How does a protein take hold of a surface where greasy and charged side chains lie next to each other? That is the problem posed by this site on an HxlR family transcriptional regulator from Bacteria candidate phyla. The site is largely helical, and it mixes tryptophan, leucine and proline with lysine and several acids. A binder has to cover the nonpolar parts without stripping the charges of water and leaving them unpartnered. Our binder is a nanobody.

Here is the target: MKKNKCPLQEFCNELGGKWNLVILWHLTEEQTGFNDLKKTIGPISAKVLSEKLKSLKKNRLITRKTLRGNPPHVKYELTKKGQSLLPIIKILHDWGDKNL

And here is the starting nanobody: QVQLVESGGGSVQAGGSLRLSCVASGDTSSLKVLGWFRQAPGKEREGVAALTSDQRSTYYADSVKGRFTVSLDNAKNTVYLQMNSLKPEDTALYYCAATGHSIKPQYLQLLIDYWGQGTQVTVSA

Predicted complex (target, then binder):
Amino acid sequence: MKKNKCPLQEFCNELGGKWNLVILWHLTEEQTGFNDLKKTIGPISAKVLSEKLKSLKKNRLITRKTLRGNPPHVKYELTKKGQSLLPIIKILHDWGDKNL
Amino acid sequence: QVQLVESGGGSVQAGGSLRLSCVASGDTSSLKVLGWFRQAPGKEREGVAALTSDQRSTYYADSVKGRFTVSLDNAKNTVYLQMNSLKPEDTALYYCAATGHSIKPQYLQLLIDYWGQGTQVTVSA
């Protein structure tokens, strides 16, 4: 059944806020694990990053895998659903670079 | 501004080899990931191979692994696709593409800044 809600409003409810799209964007870059991702993003706190990663996983936009090694480490990857957002995030990134 | 120009396409029999070239010109120092895509008639464009400009990371589609090799000559601003053991299924229009974003090469398909015009590869049985 189709809802009467505005899809843009639904997008903002799920992915609005300061960090969601920024995290997804930086997951396109070469890094692994929580600490590398936090370093790449910069000013985000560890608590906020942890909370956002859990939410993004719950929304099926990312996966979290524990990789073999000594010590073992965690890798975050975009799902197919998460990857489908990348062209949109690129448009926002490029618009921001030009206009802000 | 960056321009990408492909060359090296042509016709070859199955089992043969071809080497595609893509010369980048303009602000080429801004490029971070470069790669190759292809589109067969009636099919969607698909990623074939890509690499980072520092050449530390590469991506290959499963259908071409072990047969195709992507490489970059930074001095000539040229990305190559060496295609060996060609099959009729490899017949397609091949495109060079690039981005200025520092991304994993497998994501190039979604984040392209520049496209070439394409070069035709035809593999006969």

Every structure and every effect on binding here is a computer prediction, not a measurement. Residues are numbered sequentially along each chain, with no antibody numbering scheme.

The nanobody meets the target through its CDR3 loop, between H101 and D113. Each round makes one or more replacements in the parent sequence, meaning the best design so far, and is judged against it.

## Round 1: L110->F

We begin with L110->F, and predicted binding is improved. The binder's leucine rests against Q83, L86 and P87 on a target helix, and phenylalanine keeps the same partners. The likely gain is that a broad, flat ring covers this patch more fully. F110 joins the parent sequence.

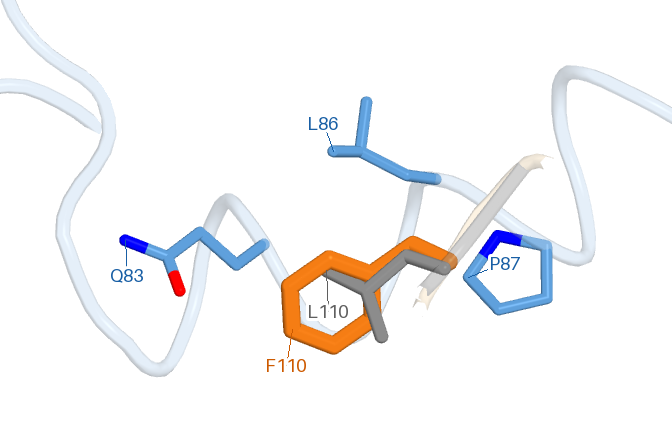
L110->F, with the old side chain in gray, the new one in orange, and target residues Q83, L86 and P87 in blue. Each close-up shows one of several predicted models, with close polar atoms joined by dashes; the text counts only contacts that most of the models share.

## Round 2: Y107->F + F110->I + D113->E

With Y107->F + F110->I + D113->E, the modelled interaction gets weaker. Binder position 107 loses its hydroxyl but still lies against target T28, L78, Q83 and L86. Isoleucine at 110 gives up target Q83, and glutamate at 113 loses the salt bridge that aspartate makes with target K90. Any of these could contribute, so we cannot assign the blame. The parent sequence stands.

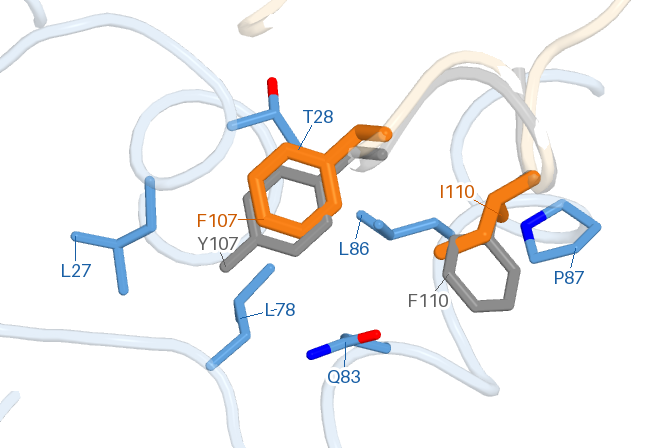
Y107->F and F110->I beside target L27, T28, L78, Q83, L86 and P87.

## Round 3: I103->L

Next comes I103->L, and predicted affinity falls. Both isomers touch target T28, but contacts shift elsewhere. Binder K104 and Y107 gain hydrogen bonds to the target backbone, while binder H101 leaves target W25 and binder L111 leaves target L86. Perhaps moving the side chain's branch point resettles the loop, and the new bonds do not repay the lost packing. We keep isoleucine.

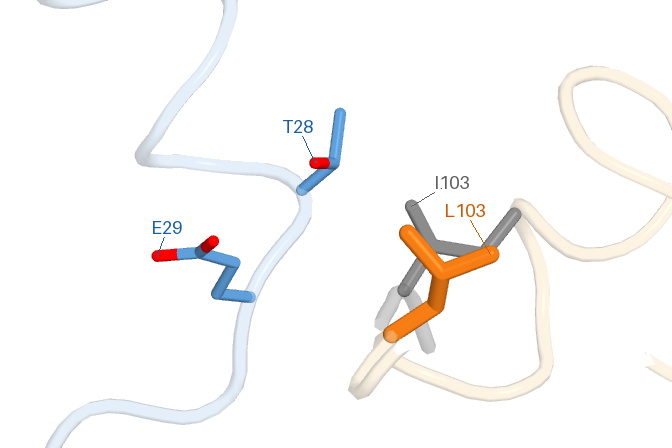
I103->L with target T28 and E29.

## Round 4: S102->K

The replacement S102->K leaves predicted binding essentially unchanged. Serine only grazes target E29, and although you might expect lysine to pair with that acid, it too makes only marginal contact. Opposite charges in the same neighbourhood do not guarantee a salt bridge. The parent sequence retains S102.

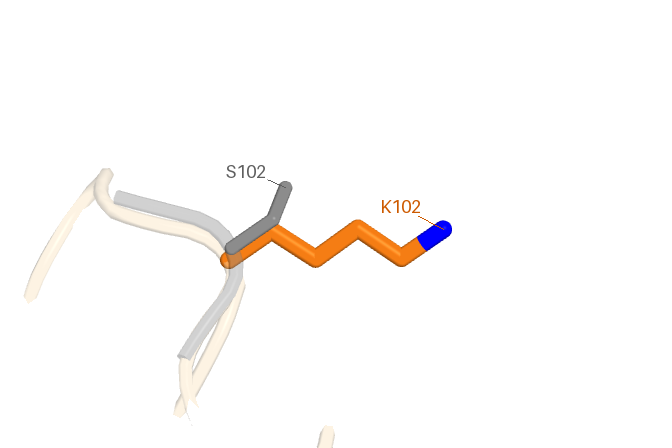
S102->K, with no target residue near enough to be drawn.

## Round 5: L111->I

After L111->I, the modelled interface improves. Leucine touches target W25, T28, L86 and K90, whereas isoleucine in this model touches just W25 and K90. The contacts alone therefore do not explain the gain. One possibility is that a side chain branched close to the backbone steadies the loop or fits the tryptophan better. I111 is carried forward alongside F110.

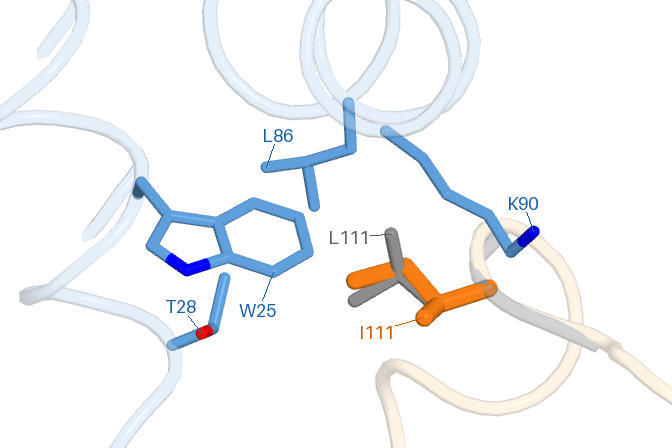
L111->I among target W25, T28, L86 and K90.

## Round 6: I112->W

One residue along, I112->W is predicted to be severely damaging. Both side chains merely brush target K90. Elsewhere, binder Y107 gains a hydrogen bond to the backbone of target L78, and binder K104 is no longer near the like charge of target K75, neither of which accounts for a loss. The bulky indole may be hard for the loop itself to accommodate. It is discarded.

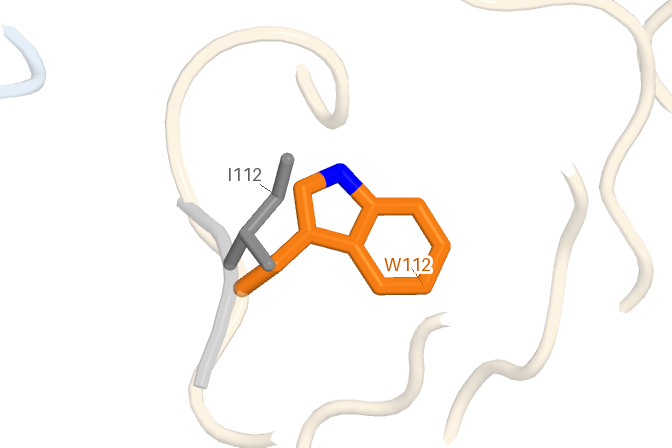
I112->W, with no target residue within drawing range.

## Round 7: Y107->I

When we make Y107->I, predicted binding is reduced. Tyrosine spans target T28, L78, Q83 and L86, linking parts of the site that are distant in sequence. Isoleucine reaches only T28. Hydrogen bonds appear from binder S57 to target E30 and from binder K104 to the backbone of target L27, but they apparently cannot make up for the ring's reach. Tyrosine stays.

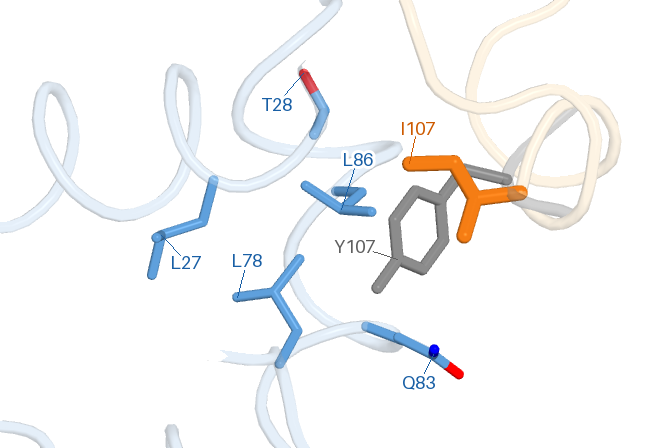
Y107->I with target L27, T28, L78, Q83 and L86.

## Round 8: K104->S + Y107->F + D113->T

Under K104->S + Y107->F + D113->T, the modelled interface deteriorates sharply. Serine at 104 preserves the backbone hydrogen bond with target T28, but trades lysine's packing against target E29 and E30 for hydrogen bonds to T28 and E30. Phenylalanine keeps the tyrosine's partners, while threonine at 113 loses the salt bridge to target K90.

Exposed hydrogen bonds compete with water, so they may be poor payment for packing and a charge pair. The replacements cannot be judged separately here, and none is kept.

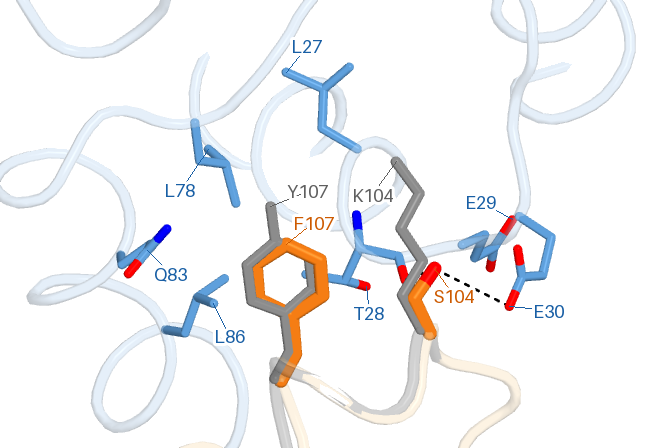
Y107->F and K104->S near target L27, T28, E29, E30, L78, Q83 and L86.

## Round 9: I112->A

Now I112->A, which is predicted to be tolerated, with no clear gain or loss. Alanine, like isoleucine, hardly meets target K90. Taken together with the tryptophan result, this suggests that position 112 adds little to the interface directly but has a limit on bulk. The parent sequence is left as it is.

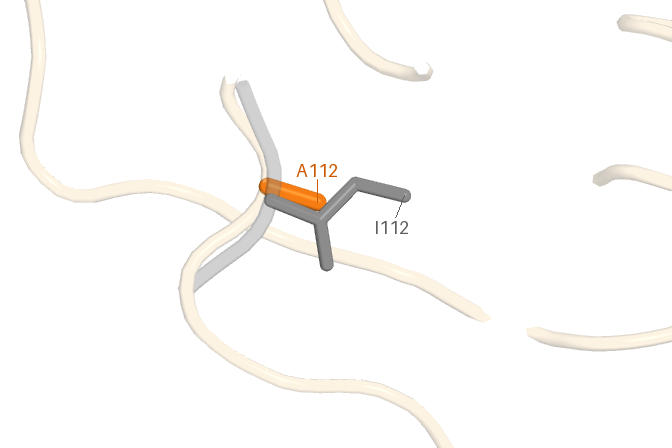
I112->A, with no target residue close enough to appear.

## Round 10: Y107->W

With Y107->W, predicted affinity falls steeply. Tryptophan still meets target T28, Q83 and L86, but loses L78 despite being the larger residue. The inference is that this spot selects for shape, and a fused ring system cannot settle where tyrosine does. We stay with Y107.

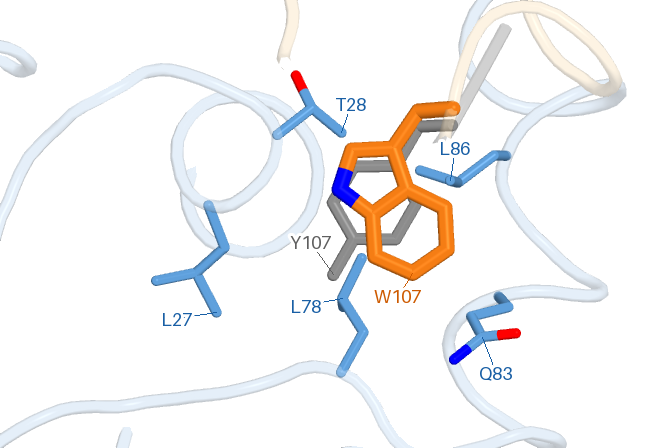
Y107->W against target L27, T28, L78, Q83 and L86.

## Round 11: S102->I + F110->L + I111->L

The combination S102->I + F110->L + I111->L weakens the modelled interaction. Isoleucine at 102 only skims target T28 and E29. Leucine at 110 loses target P87, while leucine at 111 picks up target T28 and L86. Those two replacements undo the gains of rounds 1 and 5, which plausibly explains the result, although the effect of I102 is not isolated. The set is dropped.

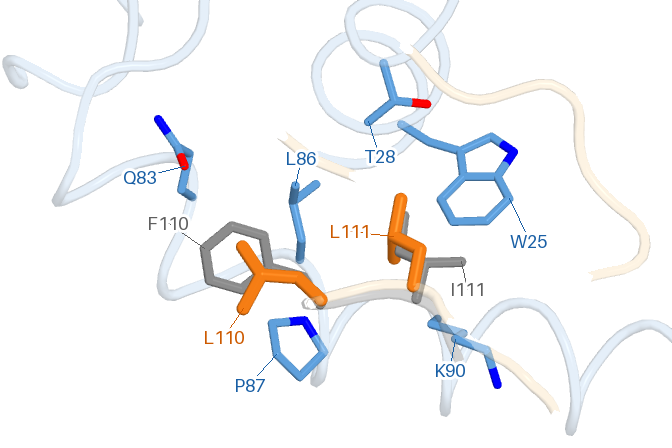
I111->L and F110->L with target W25, T28, Q83, L86, P87 and K90.

## Round 12: D113->E

On its own, D113->E reduces predicted binding. Aspartate forms a salt bridge with target K90 while sitting near the like charge of target D94. Glutamate loses the bridge and remains near D94. One extra methylene seems to misplace the carboxylate, keeping the repulsion and giving up the attraction. Aspartate remains.

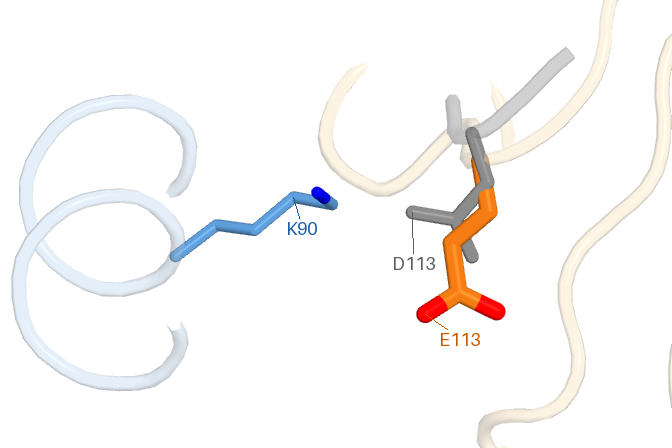
D113->E beside target K90.

## Round 13: Y107->N

Following Y107->N, the modelled interaction gets much weaker. Asparagine touches target T28 and hydrogen bonds to its backbone, but contact with target L78, Q83 and L86 is gone. A small polar group presumably leaves those leucines uncovered, at a cost well beyond what the bond returns. The parent sequence does not change.

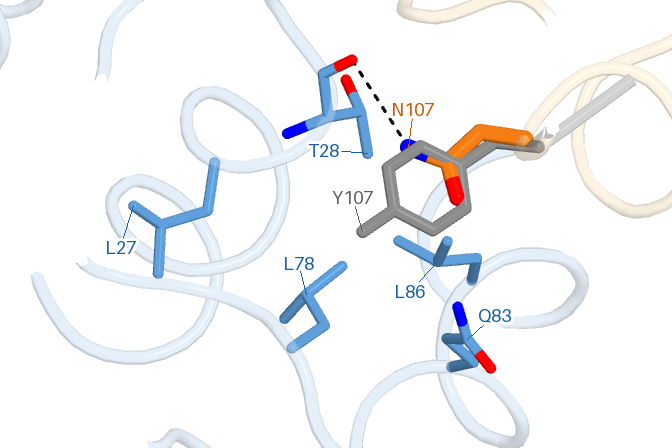
Y107->N with target L27, T28, L78, Q83 and L86.

## Round 14: D113->N

The replacement D113->N is predicted to be damaging. Asparagine is about the size of aspartate but neutral, so it removes both the repulsion from target D94 and the salt bridge to target K90. The net loss suggests that the bridge is worth more than the repulsion costs. We keep D113.

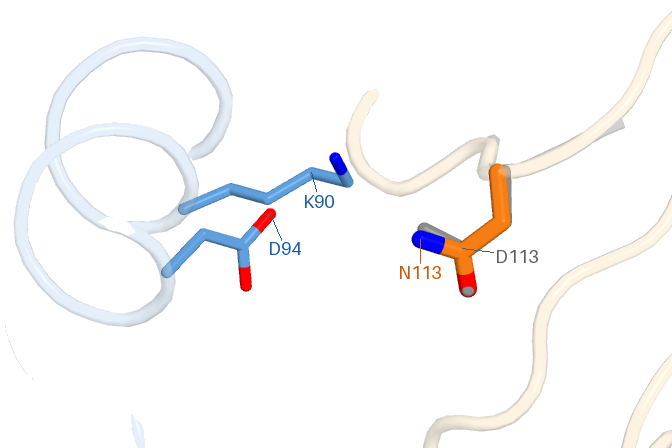
D113->N near target K90 and D94.

## Round 15: T99->V + Q109->V + I112->A

With T99->V + Q109->V + I112->A, predicted affinity rises. Binder positions 99 and 109 have no consistent contact with the target before or after, and 112 stays at the fringe of target K90, so the contacts offer no explanation.

Since I112->A alone is neutral, the valines or the combination may be responsible, perhaps by favoring the bound shape of the loop. All three replacements enter the parent sequence.

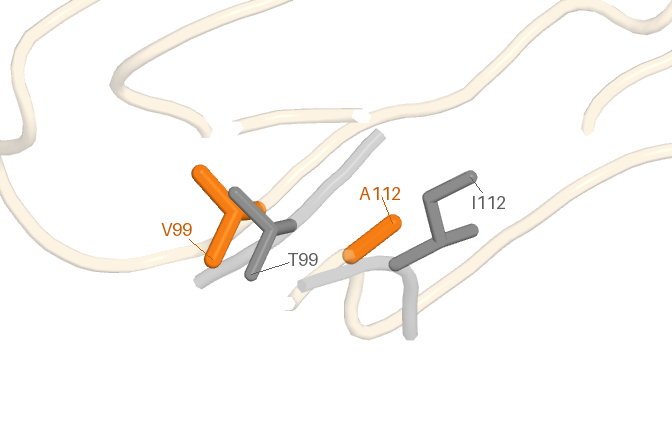
I112->A and T99->V, with no target residue near enough to be shown.

## Round 16: Y107->F + F110->N + I111->T

For Y107->F + F110->N + I111->T, predicted binding is greatly reduced. Phenylalanine again preserves the contacts at 107. Asparagine at 110 holds target L86 but loses Q83 and P87. At 111, where the parent's isoleucine now touches target W25, T28, L86 and K90, threonine retains only W25. Making two packing residues smaller and polar is the likely cause, though their shares and that of the missing tyrosine hydroxyl are unresolved. None is adopted.

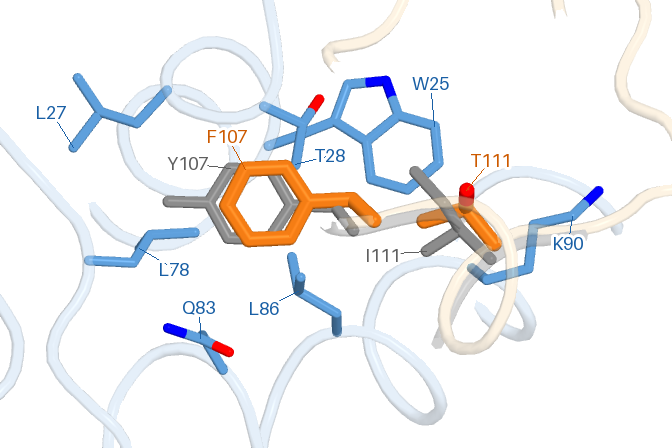
Y107->F and I111->T among target W25, L27, T28, L78, Q83, L86 and K90.

## What the predictions favor

The best design is the one from round 15, carrying T99->V + Q109->V + L110->F + L111->I + I112->A. Its predicted binding is greatly improved over the start, and confidence in its modelled interface is moderate.

Here is its sequence: QVQLVESGGGSVQAGGSLRLSCVASGDTSSLKVLGWFRQAPGKEREGVAALTSDQRSTYYADSVKGRFTVSLDNAKNTVYLQMNSLKPEDTALYYCAAVGHSIKPQYLVFIADYWGQGTQVTVSA

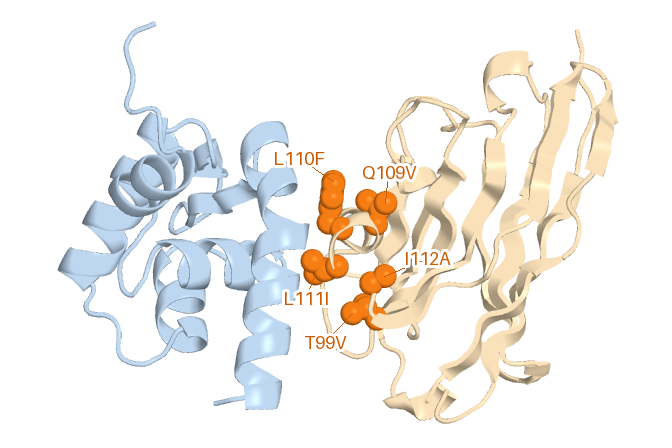
The final complex, with the target in pale blue, the binder in pale orange, and side chains that differ from the start as orange spheres.

So what does this target want? The predictions favor a CDR3 with a well-fitted, largely nonpolar centre. That means tyrosine at 107 across target T28, L78, Q83 and L86, phenylalanine at 110 over target Q83, L86 and P87, and isoleucine at 111 against target W25 and K90. Phenylalanine at 107 keeps the contacts, but it appears only in losing combinations, so the value of the hydroxyl remains open.

Around that centre, binder H101 rests on target W25, isoleucine is preferred to leucine at 103, and binder K104 bonds backbone to backbone with target T28. Position 113 needs a short acid to pair with target K90. Away from the main contacts, valines at 99 and 109 with alanine at 112 are favored as a set, and 102 tolerates lysine.

The predictions argue against aliphatic, small polar or oversized side chains at 107, small polar ones at 110 and 111 together, tryptophan at 112, and a longer or neutral residue at 113. On this surface they favor fit and a well-placed charge over simply adding bulk or hydrogen bonds.